Editing a minibinder against a DUF4367 protein

The target is a DUF4367 domain-containing protein from Bacillota, possibly a single domain of it.

Target sequence: MGTYVEKPSLKVDWEQYADHATNDSMVKRGINQEMVDSYVANGKALSQGNGKYAFVSRDGVAVVTSNGKLVTTWSSANFDANMLEIVDKLFGKGK

Starting 65-residue minibinder: MSEEELKARLRRALEADDAPAQMEILGMFFELAERPVRDTDDDRAHAEGYDRGFAMFQRALRELQ

Co-folded model of the target and the binder:
Amino acid sequence: MGTYVEKPSLKVDWEQYADHATNDSMVKRGINQEMVDSYVANGKALSQGNGKYAFVSRDGVAVVTSNGKLVTTWSSANFDANMLEIVDKLFGKGK
Amino acid sequence: MSEEELKARLRRALEADDAPAQMEILGMFFELAERPVRDTDDDRAHAEGYDRGFAMFQRALRELQ
């Protein structure tokens, strides 16, 4: 899998999964809920074939289940220079 | 698909300057790394799988540049 798909109507369910979703990746990488929501809203969706989607945006990546559970996330501060170059080309610089 | 095959695909996408394809390969690294734990009920193992996939992708980019 890992293929682009039409963006699903999917948002993280912070109310249902708040304690679970914020525990590891967000805390250790300094990411808040608003940032994750922006990655999902602005990102291109890659299907993972198991009810999960990877949303890749210029500012970060979020992996979310089809029922709105955040699996993991990264901000662009966690991208190395090569990854930053890809997202700049994909989304255009200054966009 | 093996890690070696994904790296070969990534190299071709880099040579073609094909950013959409390069990012699609990130999704394939995610799937490769998460597959051993995908059938478990272990949310942290799933997260760790994707973390490994992300690291593998970035490492492959460094090796191919």

The target's site spans a strand surface (Gln48, Val56, Trp74), a helix (Met83, Ile86, Leu90) and the N-terminal loop. The binder meets it mainly with helices 2 and 3. Every structure and outcome here is computed, and none is measured in an assay. Each design is compared with the parent sequence, the best so far.

1. Checked in silico, Glu34Ala + Phe54Met + Arg62Thr leaves predicted binding about the same. Salt bridges to target Lys52 and Asp80 disappear, while the binder's Met54 keeps target Trp74 and trades Phe79 for Met83. New hydrogen bonds from the binder's backbone to target Gln48 and Asn50 may compensate. The edits are not kept.

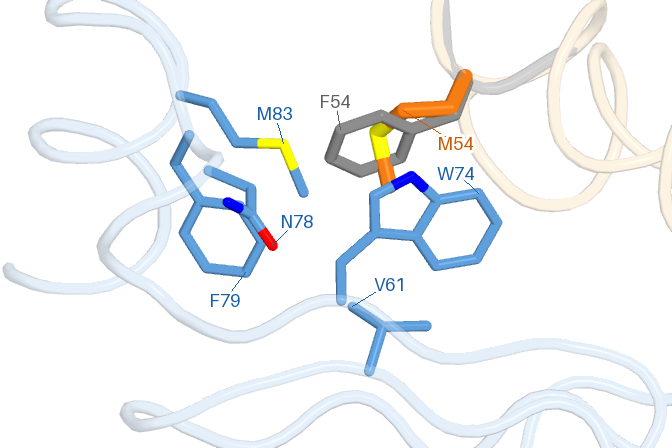
Phe54Met near target Trp74, Phe79 and Met83, with the old side chain gray, the new orange and target residues blue. Dashes in these pictures mark polar contacts in a single prediction; the text counts only contacts that most of the models share.

2. Were the binder to take on Phe30Tyr + Tyr50Trp + Asp51Thr, the predicted result would be a large loss of binding. Its Trp50 loses tyrosine's contacts with target Lys52, Val71 and Thr72, and neutral Thr51 gives up salt bridges to target Lys28 and Arg29. Either loss could matter, and the parent sequence stands.

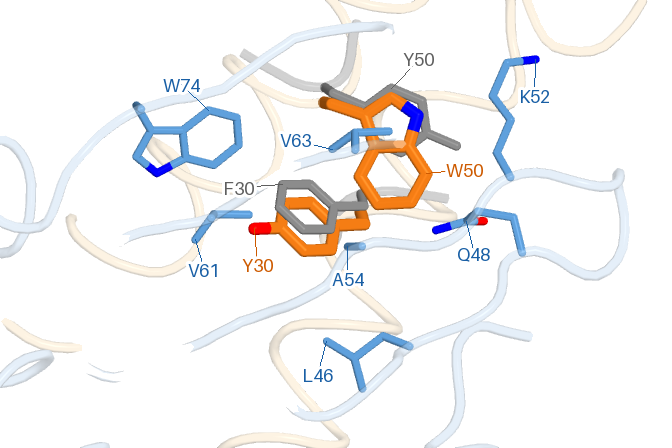
Tyr50Trp and Phe30Tyr among target Gln48, Ala54, Val63 and Trp74.

3. The Met23Pro + Tyr50Ser + Leu61Glu variant's modelled grip is far looser than before, and it is discarded. It cannot be placed reliably, so only the old contacts offer clues: all three replaced residues lay against hydrophobic target side chains. Proline may also disrupt helix 2.

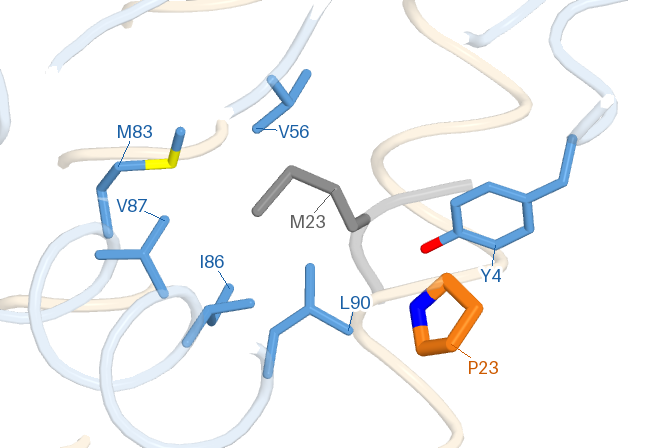
Met23Pro, laid onto the earlier design's pose, near target Val56, Met83 and Leu90.

4. Following Leu26Ser + Gly27Lys + Gln65Asn, the binder is expected to bind less tightly. Its Ser26 and Lys27 engage target Met1 and Gly2, respectively, but contacts elsewhere with target Tyr4 and Val56 are lost. This seems a poor exchange, and the edits are dropped.

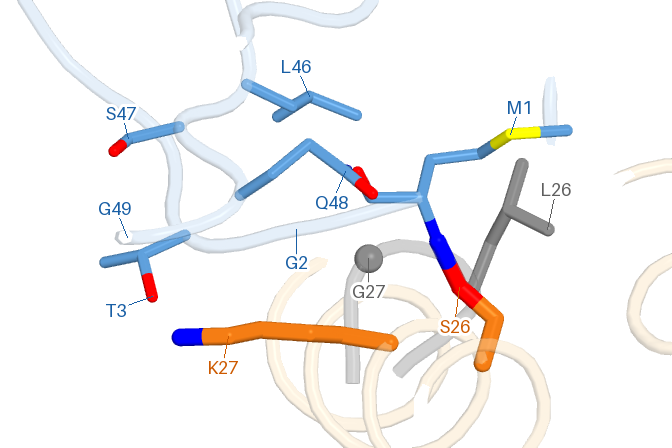
Gly27Lys and Leu26Ser beside target Met1, Gly2 and Gln48.

5. Once Ala19Pro + Phe30Met + Arg62Lys is in the sequence, predicted affinity is higher. The binder's Pro19 retains target Lys89 and Leu90, and Lys62 loses the bridge to target Asp80. Flexible Met30 stays on target Trp74 but leaves Gln48, perhaps freeing it to hydrogen-bond with the backbone of binder Gly27. All three edits carry forward.

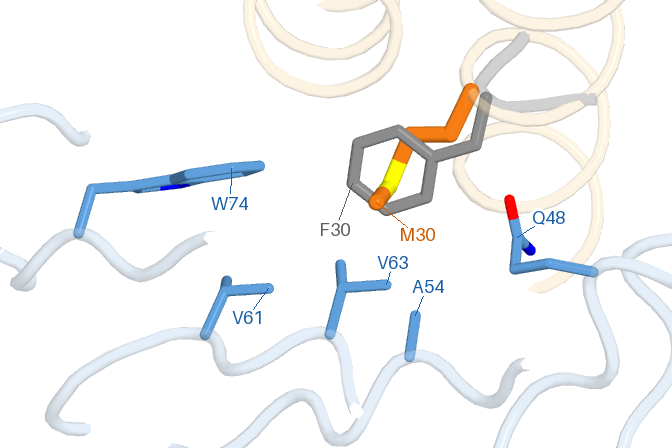
Phe30Met near target Gln48, Ala54 and Trp74.

6. If the binder undergoes Met23Ile + Glu31Ala, its complex is predicted to form more readily. Its Ile23 trades target Leu46 for Ile86 while keeping Tyr4, Val56, Met83 and Leu90. Its Ala31 stops packing against target Gln48 but preserves the backbone hydrogen bond. A branched side chain may fit the hydrophobic patch better, or removing glutamate may help. Both edits join the parent sequence.

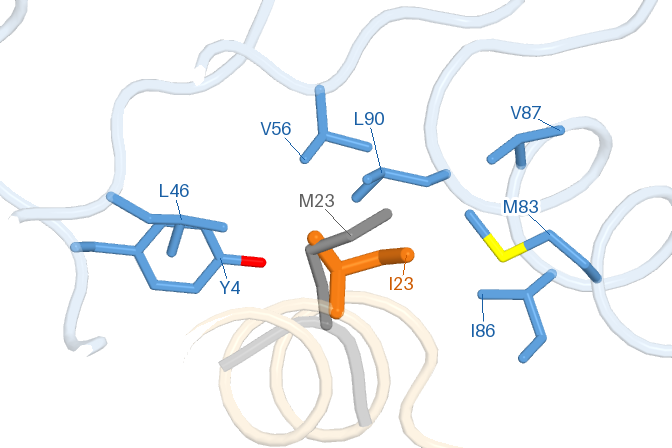
Met23Ile among target Tyr4, Val56, Met83, Ile86 and Leu90.

7. Checked in silico, Glu24Tyr + Gln58Leu + Gln65Lys looks like a large downgrade and is set aside. Binder positions 24 and 58 lose hydrogen bonds to the target backbone at Tyr4, Asn78 and Asp80. New packing and a salt bridge to target Glu85 apparently cannot replace them.

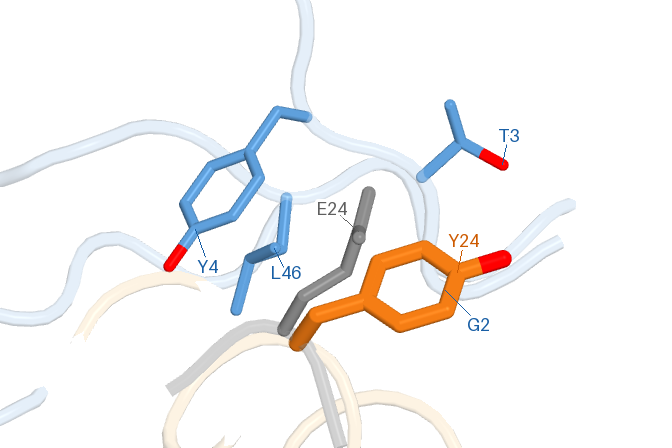
Glu24Tyr beside target Gly2, Thr3 and Tyr4.

8. Were the binder to adopt Arg38Ala + Phe57Met, computed binding would fall sharply, so neither edit is kept. No dependable pose emerges. The binder's Arg38 had rested against target Asn50, and its Phe57 against target Met83 and Ile86, so lost loop support or lost aromatic packing could be responsible.

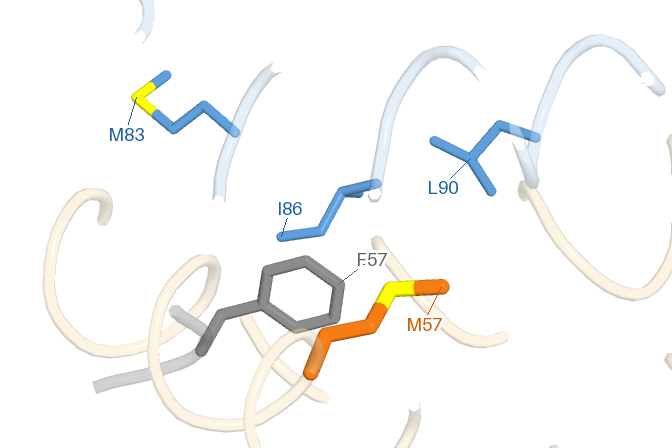
Phe57Met near target Met83, Ile86 and Leu90.

9. The Ala47Ser + Leu61Val + Lys62His variant's predicted grip is about as tight as before. On helix 3, Ser47 gains a hydrogen bond to target Thr72, while the shorter Val61 no longer reaches target Ile86. Gains and losses may cancel, and the parent sequence is unchanged.

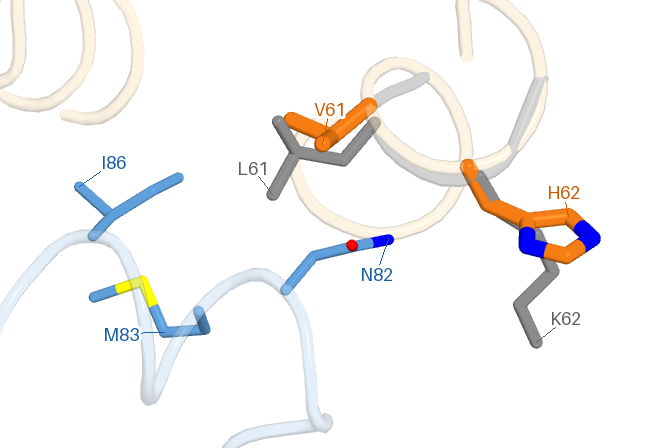
Leu61Val and Lys62His near target Asn82 and Ile86.

10. Following Ile23Arg + Asp43Gln + Gln58Met, the binder is modelled to bind far less tightly. Its Arg23 leaves most of the hydrophobic patch and lies near target Lys44, a like charge. The pose shifts, and salt bridges to target Lys69 and Lys89 vanish. A charge probably suits position 23 poorly, and the design is dropped.

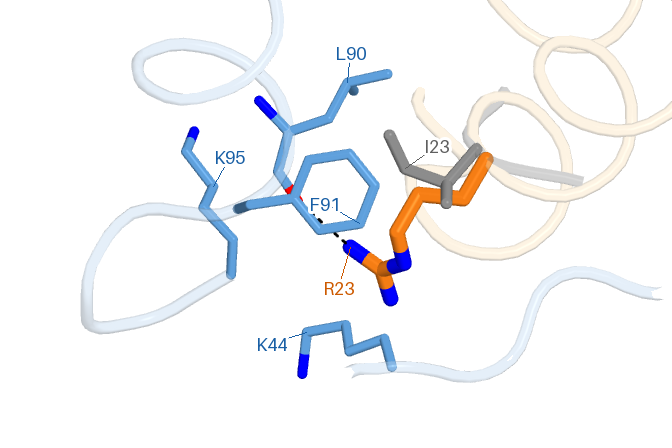
Ile23Arg near target Lys44, Leu90 and Phe91, with the old binder laid onto the new pose.

11. Once Pro20Glu + Arg35Glu + Lys62Phe is in place, computed affinity rises. The binder's Glu20 keeps its backbone hydrogen bond to target Tyr4 and now also packs against that residue. Binder position 35 still has no lasting contact, and 62 still only grazes target Asn82, so the contacts explain little of the gain. This becomes the parent sequence.

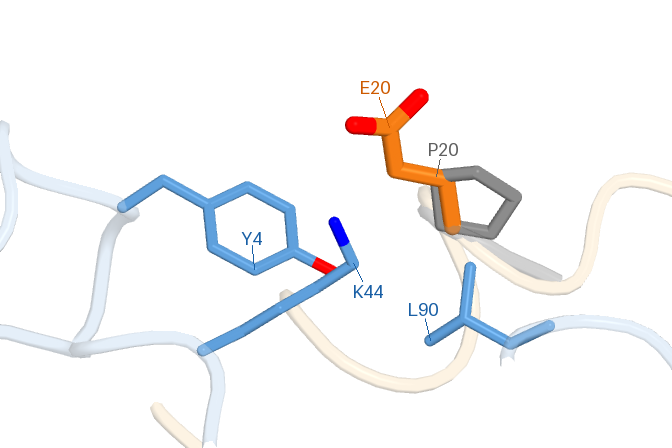
Pro20Glu beside target Tyr4, Lys44 and Leu90.

12. If the binder undergoes Glu24Lys + Ala31Glu + His46Glu, its complex is expected to form far less readily. Its Lys24 loses the hydrogen bond to the backbone of target Tyr4. Its Glu46 pairs with target Lys52, but binder Glu34 loses that same partner, suggesting that one bridge merely replaces another. Nothing carries forward.

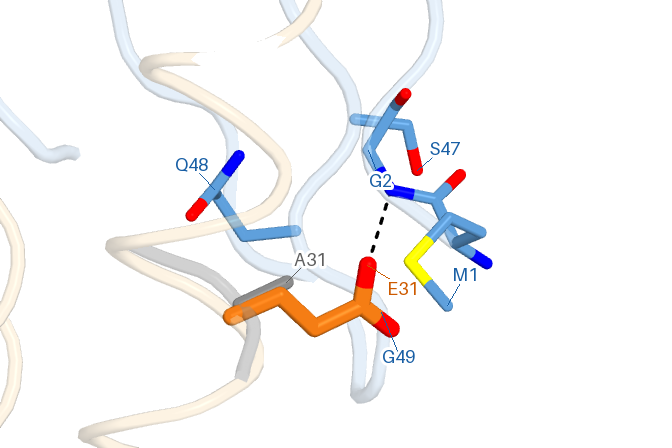
Ala31Glu near target Met1, Gly2 and Gln48.

13. Checked in silico, Glu20Pro + Glu24Gln + Met30Phe looks like a downgrade and is not adopted. The binder's Gln24 still hydrogen-bonds to the target backbone, and Phe30 adds target Gln48 and Val61, but Pro20 loses its packing against target Tyr4. Binder Leu26 also leaves target Val56, hinting that the helix sits less snugly.

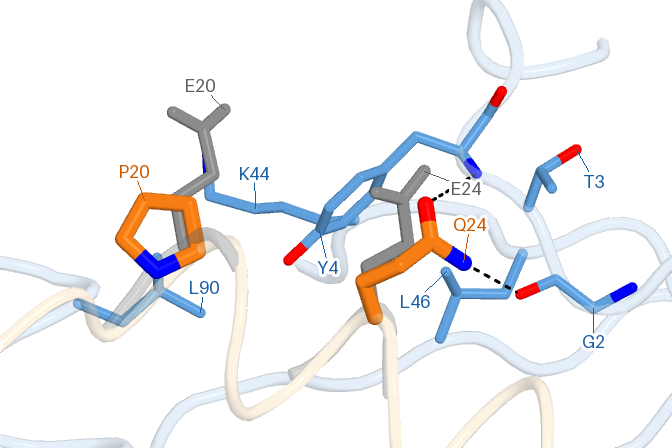
Glu24Gln and Glu20Pro near target Gly2, Thr3, Tyr4 and Leu90.

14. Were the binder to take on Ala31Glu + Gln65Arg, predicted binding would drop steeply. Yet its Glu31 gains a hydrogen bond to the backbone of target Gly2, and its Arg65 a salt bridge to target Glu85. The binder's loop loses contacts with target Met1 and Asn50, which hardly explains so large a drop. The parent sequence stays.

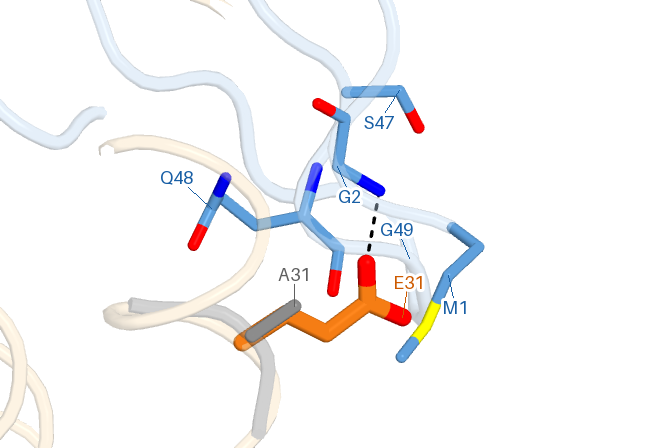
Ala31Glu beside target Met1, Gly2 and Gln48.

15. The Pro19Trp + Glu24Asp + Glu34Trp variant's computed grip is much looser, and it is rejected. Both tryptophans add packing, but salt bridges to target Lys52 and Lys89 disappear. The binder's Asp24 seems too short to reach the backbone of target Tyr4, from which binder Glu20 also detaches.

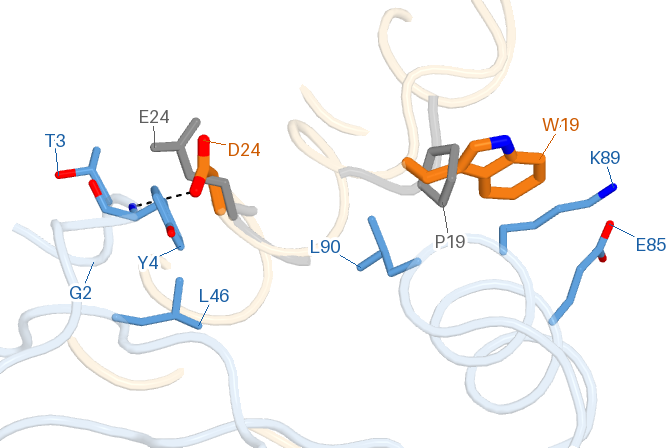
Pro19Trp and Glu24Asp near target Thr3, Tyr4, Lys89 and Leu90.

16. Following Ile23Leu + Ala31Glu + Phe62Lys, the binder is predicted to bind less tightly. Its Leu23 loses target Met83 and Ile86, suggesting that shape matters as well as hydrophobicity. However, every design restoring binder Glu31 fares worse, so leucine cannot be singled out. These edits are dropped.

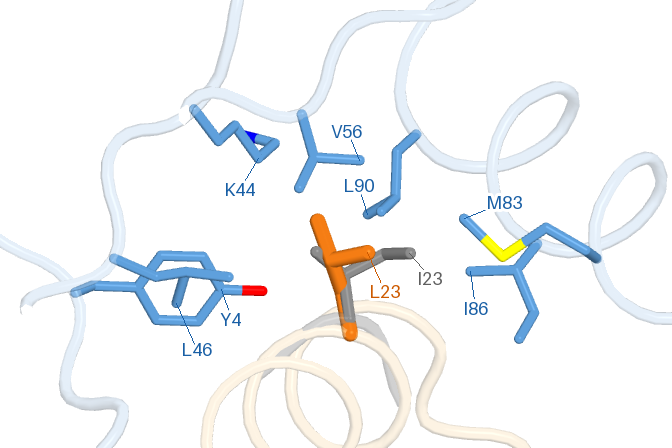
Ile23Leu among target Tyr4, Lys44, Val56, Met83, Ile86 and Leu90.

The best overall is design 11, predicted to bind far better than the start, with a confidently modelled interface. It carries Ala19Pro + Pro20Glu + Met23Ile + Phe30Met + Glu31Ala + Arg35Glu + Arg62Phe.

Final sequence: MSEEELKARLRRALEADDPEAQIEILGMFMALAEEPVRDTDDDRAHAEGYDRGFAMFQRALFELQ

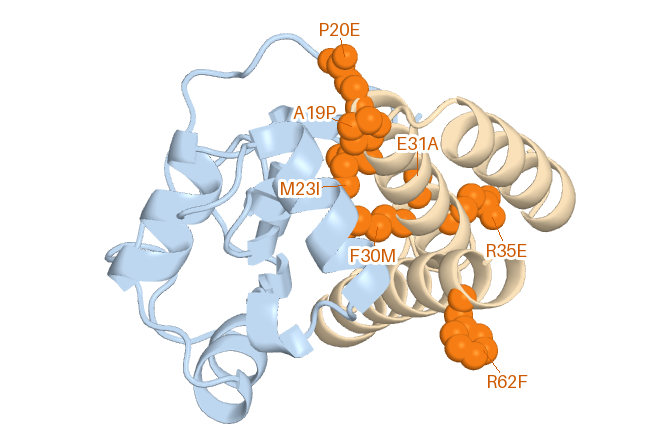
The final complex, with the target pale blue, the binder pale orange and side chains that differ from the start as orange spheres.

Because edits always come in groups, preferences at single positions are inferences. On binder helix 2, the predictions favor isoleucine at 23 for the hydrophobic patch, methionine at 30 against target Trp74, and a small alanine at 31. They also favor proline at 19 against target Lys89 and Leu90, and glutamates at 20 and 24 to hold target Tyr4.

On binder helix 3, they favor keeping aromatic Tyr50 on the target strands and Phe57 against target Ile86, with Asp51 paired to target Arg29 and Gln58 bonded to the target backbone. The binder's loop retains Arg38 against target Asn50. Binder positions 47, 54, 61 and 62 appear more tolerant.

The predictions disfavor proline or arginine at binder position 23, glutamate at 31, and every replacement tried at 24 or 65. Extra salt bridges and larger rings bring no predicted gain in designs that give up established contacts.